The target is a MarR family winged helix-turn-helix transcriptional regulator from Nocardia.

Target sequence: MNETDRRALEIVLLEEEKSTTPGMLAERLGLTSAGVTIMLNRLEKQGYIVRSLHPTDRRRVIVMATEVADHRVRETVVPMIVETYKTLLSWYDSAELETIADFLTRVGELQRAHWQRLRDRAPYSKPEIPKMS

Starting binder: SNVEAAKLVIAAVVAGVLGGEFSIDMIVKEVSRFLSEEYGDEKATDKKTIKKAKDILKSLVESAEEEERRRRRR

Here is the predicted structure of the unmutated complex.
């Protein structure tokens, strides 16, 4: 399964049930209508998707992932999660995990603020650096 | 609740660094499912906890270019 096929399958598996259309996939993946059709035909042959009519608008086609697709993703991802979880998270108690979560949240906020300043290029913006020590 | 979000974020960060092929959303979904099913951590499947974990992860790894592309898709 190539990268585009994997990305398509992720979109289908992650979207709300019965909400994914060929048009949405084309837009999200940057594919032509013909490219999406070829991809969906391949995924359907492999047993990863089915196409059916939208439950409330029978003129629309929806794309749904099969149980085969769900199991394929789990078999790939779960072993990495199990090893990470058993090893890494067993080293910390609840208070330490809360501190780590707070740290990661703050790093994310700083990164978003930094990128926003670069995009906005405000001439009067200052770095957030302690002014008194 | 913060503990559950921390568990999801930490596991997803390390899994994403080690694996690299799946999106943040897919990794968080599978970590949450694993914690609930294998360790009985039912709070890991709470929608607020999952959203918090995804927001943290996306803030850590998204570039300005990816954020701008996401904004344009509104």
């Amino acid at each position: 399964m190539n990268e585009t096929d994997r990305r398509a399958l992720e979109i289908v598996l992650l979207e709300e049930e019965k909400s994914t259309t060929p048009g949405m996939l084309a837009e999200r993946l940057g594919l032509t209508s013909a490219g999406v059709t070829i991809m969906l035909n391949r995924l359907e042959k492999q047993g990863y998707i089915v196409r059916s009519l939208h439950p409330t608008d029978r003129r629309r086609v929806i794309v749904m992932a099969t149980e085969v697709a769900d199991h394929r993703v789990r078999e790939t991802v779960v072993p990495m999660i199990v090893e990470t979880y058993k090893t890494l998270l067993s080293w910390y108690d609840s208070a330490e995990l809360e501190t780590i979560a707070d740290f990661l949240t703050r790093v994310g906020e700083l990164q978003r603020a930094h990128w926003q300043r670069l995009r906005d290029r405000a001439p009067y913006s200052k770095p957030e650096i302690p002014k008194m020590s | 609740s913060n503990v559950e979000a921390a568990k999801l974020v930490i596991a997803a960060v390390v899994a994403g660094v080690l694996g690299g092929e799946f999106s943040i959303d897919m990794i968080v979904k599978e970590v949450s499912r694993f914690l609930s099913e294998e360790y009985g951590d039912e709070k890991a499947t709470d929608k607020k906890t999952i959203k918090k974990a995804k927001d943290i992860l996306k803030s850590l790894v998204e570039s300005a270019e990816e954020e701008e592309r996401r904004r344009r898709r509104r």

Every structure and every effect on binding described here comes from computation, not from experiment.

Round 1 makes the binder edits A11L and E30Y, and predicted affinity is essentially unchanged. Leu11 rests against target Thr84 and Tyr85, where alanine only grazed Thr84. Tyr30 replaces a like-charge pairing with target Asp70 by a hydrogen bond, but gives up the salt bridge to target Arg74. The gains and losses may cancel, and the starting design remains the current lead.

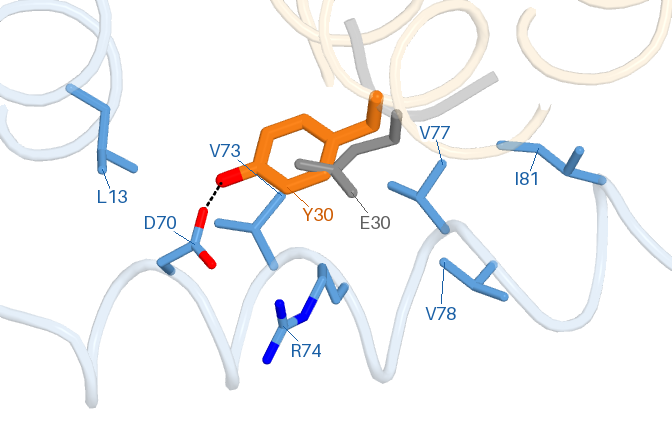
E30Y is shown near target Asp70, Val73 and Arg74, with the old side chain gray, the new one orange and target residues blue. Here and below, any dashes link polar atoms that lie close in one sampled model; the discussion ignores those that don't recur across predictions.

Round 2 combines A11N with M26W and is predicted to diminish binding sharply. In the current lead, Met26 of helix 2 nestles among target Glu10, Leu13, Leu14 and Val73. The variant cannot be placed reliably on the target. A rigid indole may be too bulky for a site that accommodates flexible methionine, although Asn11 could also contribute.

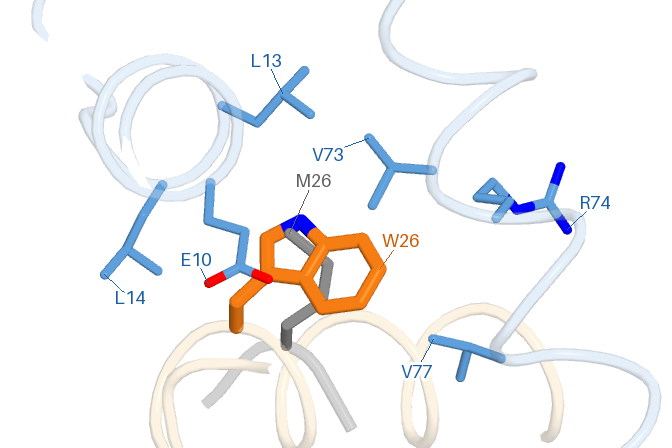
M26W is shown among target Glu10, Leu13, Leu14 and Val73.

With V3K and M26E, round 3 ranks far lower. Both edits put a charge where the binder had a nonpolar contact: Val3 against target Leu97 and Glu98, and Met26 in its leucine-lined site. No dependable binding mode emerges, but Glu26 would plausibly be costly to bury and repelled by target Glu10.

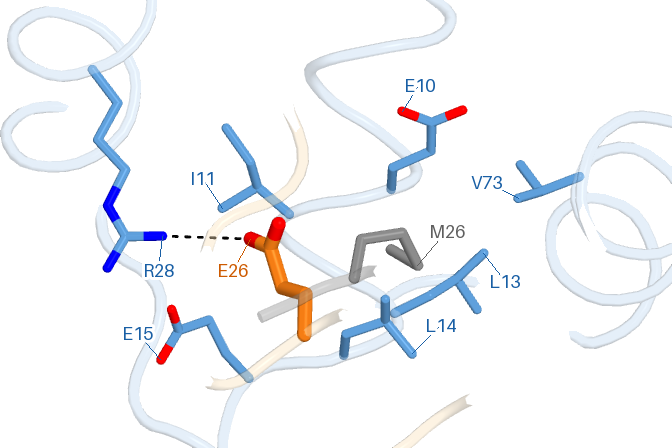
M26E is shown with target Glu10, Leu13, Leu14 and Val73.

In round 4, A11Q, V31I, L35I and E37D together decrease predicted affinity. On helix 2 of the current lead, Val31 meets target Ile81, Leu35 meets target Tyr85, and Glu37 pairs with target Arg74. These three edits preserve chemical character, so shape and reach may matter, or Gln11 may be responsible. The modelled complex is too uncertain to tell.

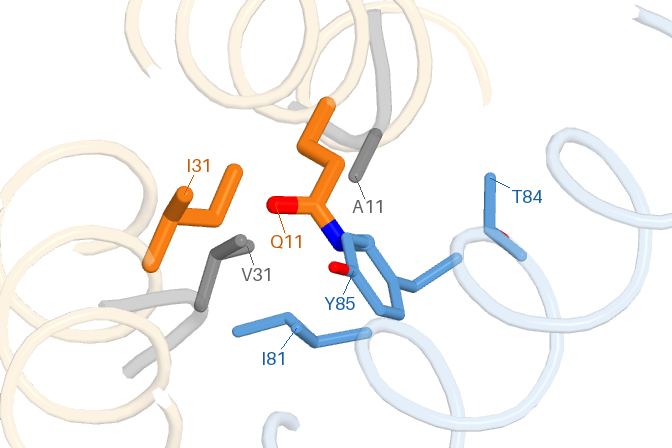
V31I and A11Q are shown beside target Ile81, Thr84 and Tyr85.

Round 5 introduces E30L, S59N, S63G and R74Q, a set predicted to be damaging. Leu30 cannot keep the salt bridge to target Arg74, and Asn59 replaces a serine lying against target Gly108. The binder's own Ser63 and Arg74 had no lasting target contacts. With the variant's placement unresolved, the lost charge pair is only one candidate explanation.

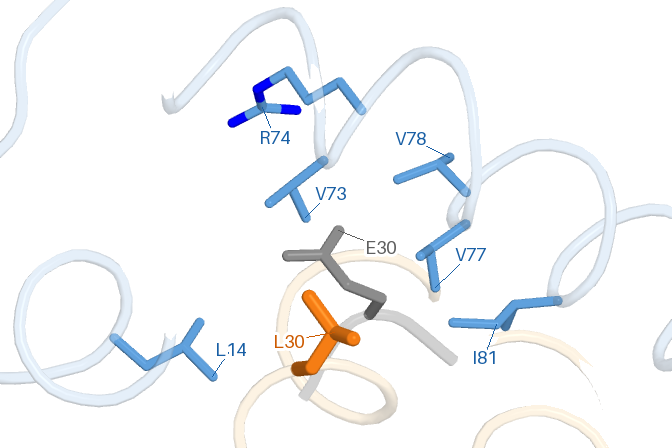
E30L is shown near target Val73, Arg74 and Val77.

Round 6 tests I27V, E30V, V31I and F34I, and predicted affinity decreases greatly. The binder loses the Glu30 charge and the Phe34 ring, which covered target Ile81, Val82 and Tyr85. Extra beta-branched residues may also destabilize helix 2, though there is no trustworthy model of the complex to check this against.

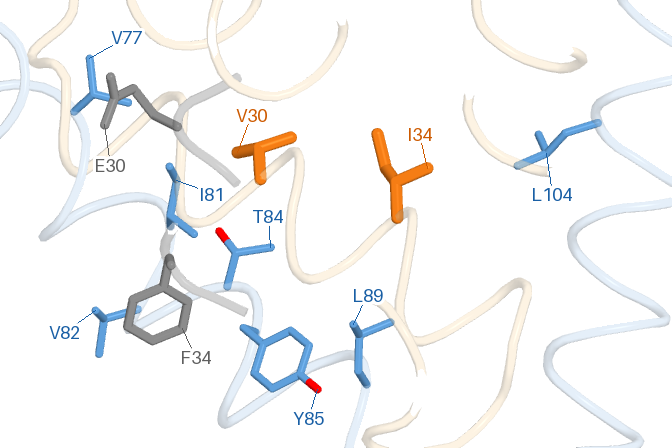
E30V and F34I are overlaid on the earlier design's pose, with target Val77, Ile81, Val82 and Tyr85.

The E21L and E30D variant of round 7 ranks much lower. In the current lead, Glu21 lies against target Arg6 and Glu30 reaches target Arg74. Leucine removes a negative charge near one arginine, and the shorter aspartate may reach the other poorly. Both readings are tentative because the variant's position is ill defined.

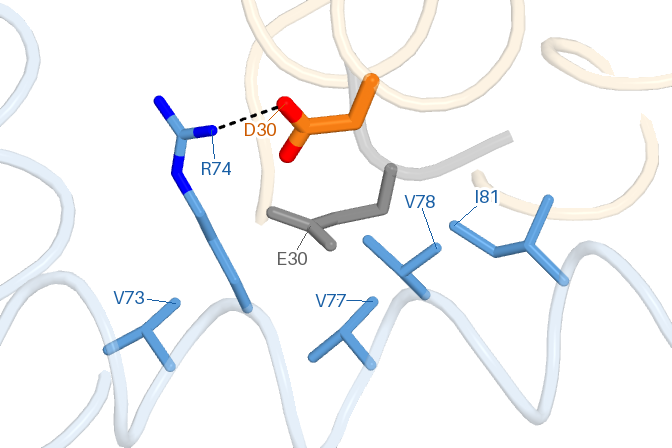
E30D is shown with target Val73, Arg74 and Val77.

Round 8 brings V14I, M26K, F34G and I56E, predicted to be severely damaging. The binder's Met26, Phe34 and Ile56 all made nonpolar contacts, the last with target Leu104 and Thr105. Charging two and removing the side chain of the third probably weakens several patches at once, and no clear bound arrangement is found.

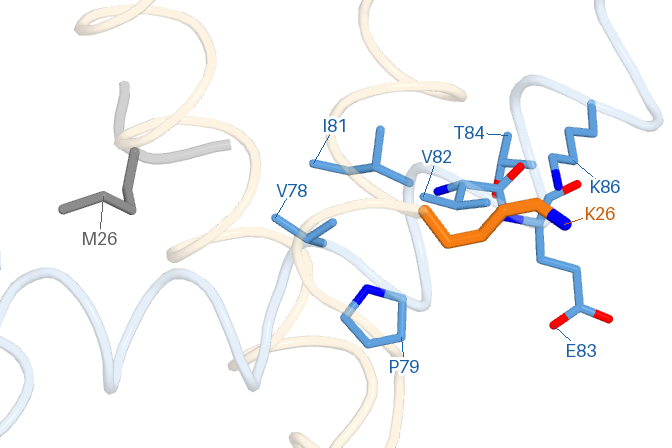
M26K is overlaid on the earlier design's pose, with target Val78, Ile81, Val82 and Thr84 drawn.

In round 9, F22K and L60I are predicted to diminish binding greatly. The binder's loop residue Phe22 sat among target Arg6, Glu10, Val73, Thr76 and Val77, while its Leu60 met target Leu104 and Val107. The new contacts cannot be assigned. Lysine is probably a poor substitute for the ring, but altered branching at position 60 may matter too.

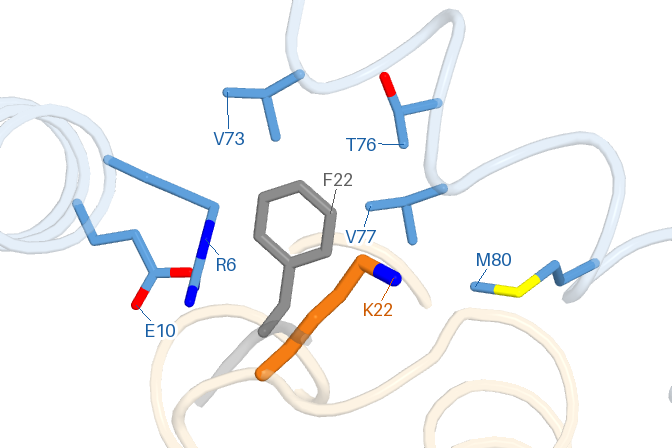
F22K is overlaid on the earlier design's pose, among target Arg6, Glu10, Val73, Thr76 and Val77.

Round 10 pairs V9I with R69E and is predicted to boost binding. On helix 1, Val9 touched target Leu104, whereas the larger Ile9 meets target Ala101, and its neighbor Ile10 gains target Leu97. Glu69 on helix 4, like the arginine before it, has no persistent target contact. A better fit of helix 1 is thus a plausible cause, although the change in charge could help indirectly. Both edits enter the current lead.

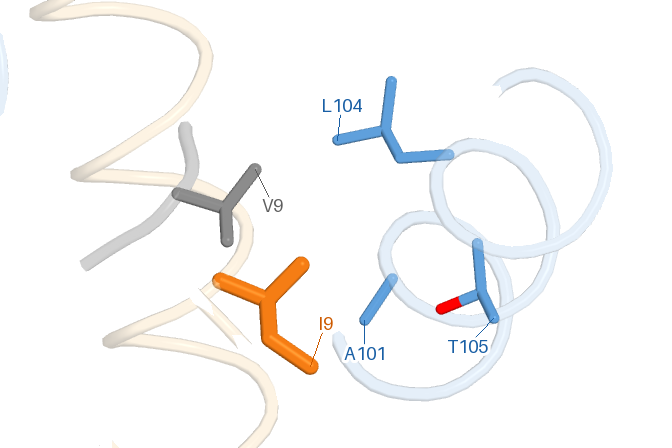
V9I is shown beside target Ala101, Leu104 and Thr105.

Round 11 applies I9V and G16Q, and the design ranks far lower. The restored Val9 loses target Ala101 and only brushes Leu104, while binder position 16 has no stable contact before or after. The drop exceeds the previous round's gain, hinting that Gln16 carries a cost the contacts do not explain.

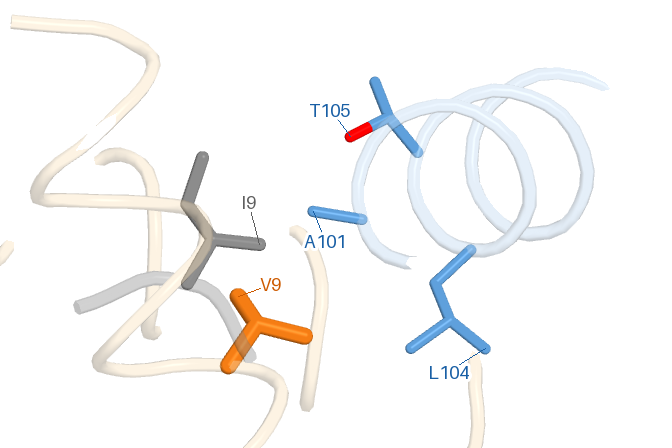
I9V is shown beside target Ala101, Leu104 and Thr105.

With V14A and R33L in round 12, predicted affinity decreases steeply. Val14, which meets target Leu88 in the current lead, becomes an alanine against target Thr84. Leu33 removes a like-charge pairing with target Arg74 but hardly reaches that residue, and the binder's Ile9 loses target Ala101. Reduced packing may outweigh any electrostatic relief.

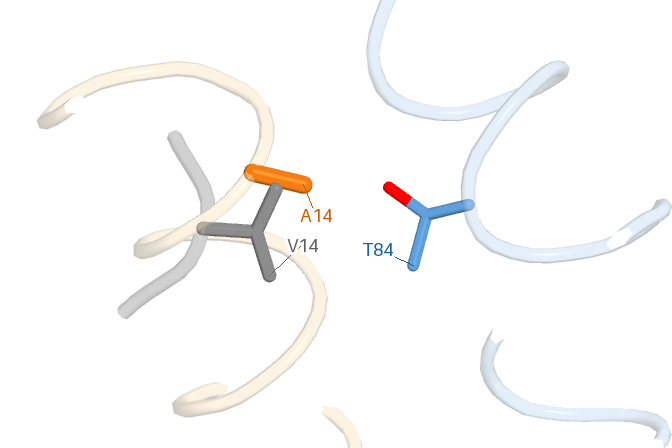
V14A is shown near target Thr84, with the old binder superimposed on the new pose.

Round 13 makes A15V and L18F on helix 1, a pair predicted to be advantageous. Ala15 only grazed target Ile81, but Val15 sits against both Met80 and Ile81. Phe18 trades leucine's contact with target Thr84 for a light touch on Met80, and the binder's Phe22 gains target Glu10 and Val73. Fuller coverage of this nonpolar surface may explain the gain, though neither edit is tested alone. Both join the current lead.

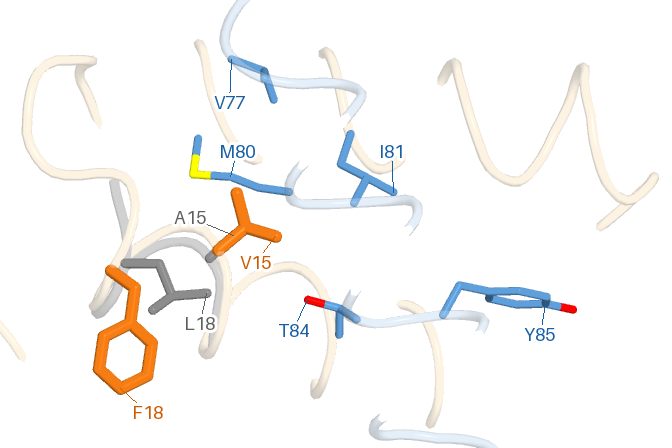
A15V and L18F are shown with target Met80, Ile81 and Thr84.

Round 14, with I10F and L60Q, ranks far lower. The binder's Ile10 was surrounded by target Leu89, Leu97, Ile100 and Ala101, and its Leu60 lay against target Val107. A ring may crowd the first site and a polar amide may suit the second poorly, but the variant yields no reliable geometry.

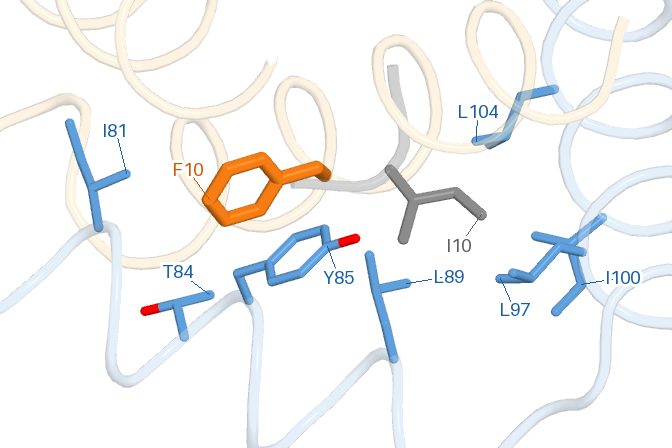
I10F is shown among target Tyr85, Leu89, Leu97 and Ile100.

In round 15, V15L and R33E are predicted to diminish binding. Leu15 keeps valine's contacts with target Met80 and Ile81. Glu33 forms a salt bridge to target Arg74 but forfeits arginine's bridge to target Asp70, and the binder's Lys29 loses its hydrogen bond to the backbone of target Leu13. Where the target presents opposite charges side by side, reversing a binder charge may merely exchange partners.

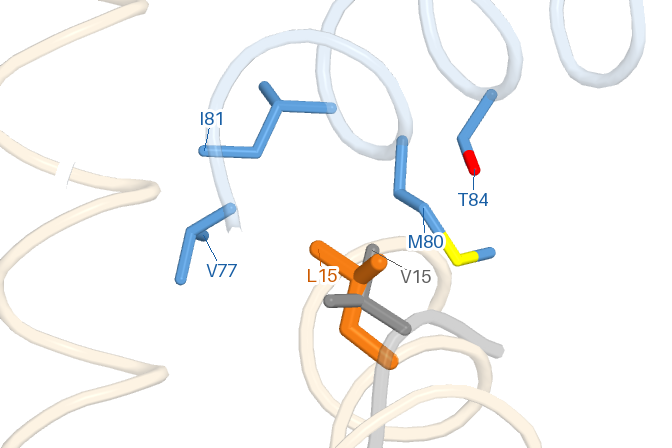
V15L is shown beside target Met80 and Ile81.

Round 16 introduces A6W and F34W, and predicted affinity decreases sharply. Trp6 leaves alanine's partner, target Glu98, for Tyr85, Leu89 and Leu97. Trp34 keeps target Ile81 and Val82 while exchanging Val78 for Tyr85. Meanwhile, the binder's Val3 loses its hold on target Ser94, Leu97 and Glu98, suggesting that the added bulk displaces the start of helix 1.

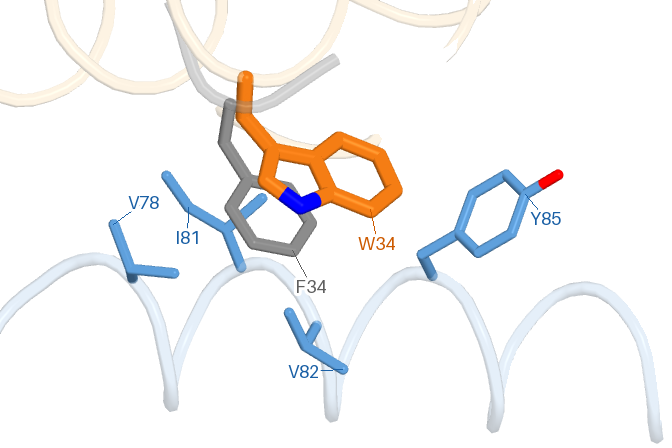
F34W is shown with target Val78, Ile81, Val82 and Tyr85.

Round 17 combines K7F, I56T, S59N and A64I, and the design ranks higher. Phe7 gives up lysine's contacts with target Tyr85, Leu89 and Leu97, and Thr56 only skims target Leu104 and Thr105, where isoleucine packed. Asn59 keeps target Gly108 and adds Arg112 but loses a backbone hydrogen bond to Gln111. Ile64 offers target Trp115 a larger nonpolar partner than alanine did. The binder also shifts, bringing its Asn2 to target Ser94 and Glu98 and its Ala5 to target Leu97, in place of Val3. The benefit may come from this repositioning and cannot be assigned to one edit. All four are kept.

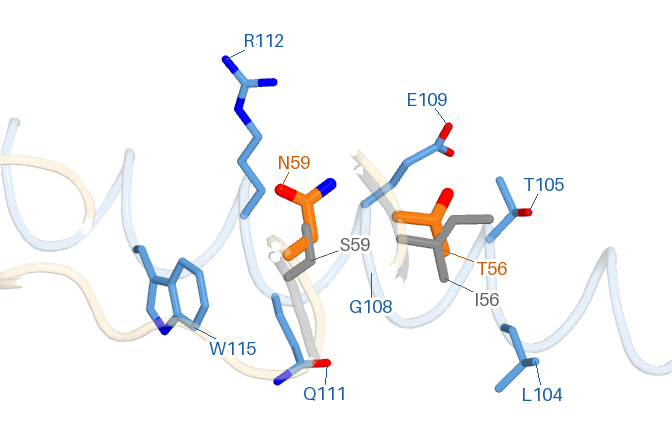
S59N and I56T are shown near target Leu104, Thr105, Gly108 and Arg112.

This design is the best overall and ranks far higher than the start, with a confidently predicted interface. It carries K7F, V9I, A15V, L18F, I56T, S59N, A64I and R69E.

Final binder: SNVEAAFLIIAAVVVGVFGGEFSIDMIVKEVSRFLSEEYGDEKATDKKTIKKAKDTLKNLVESIEEEEERRRRR

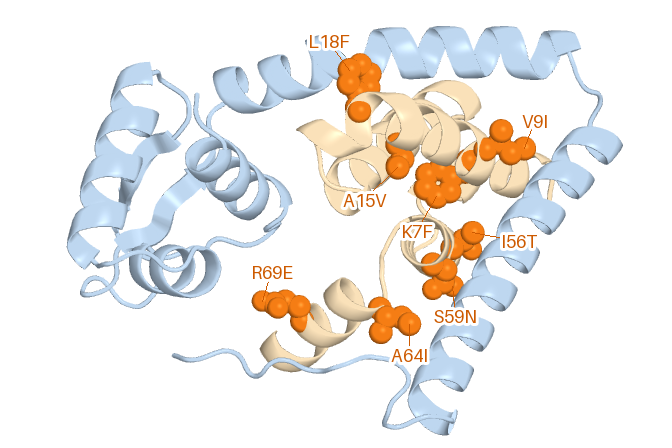
The whole final complex is shown with the target pale blue, the binder pale orange and the side chains that differ from the start as orange spheres.

The predictions favor a binder that covers this target's helices with closely fitted nonpolar side chains. On helix 1, medium-sized aliphatic residues provide most of the packing: Leu8 and Ile9 between them meet target Leu88, Leu97, Ile100, Ala101 and Leu104, while Ile10, Val13, Val14 and Val17, joined by Phe18, line target Met80, Ile81, Thr84 and Tyr85. Elsewhere on the binder, the models favor keeping phenylalanine at 22 and 34, flexible methionine at 26, leucine at 60 and a nonpolar residue at 64 against target Trp115. Polar contacts complete the modelled interface, with the binder's Glu21, Ser23 and Arg33 engaging target Arg72, Glu10 and Asp70, respectively.

Because edits came in groups, the cautions apply to combinations. The predictions disfavor those that put charged or polar residues at binder positions 22, 26 or 60, add large rings at 6, 10 or 26, or replace Phe34 with something smaller or larger. At position 30, glutamate or tyrosine appears acceptable, whereas variants carrying leucine, valine or aspartate all rank lower.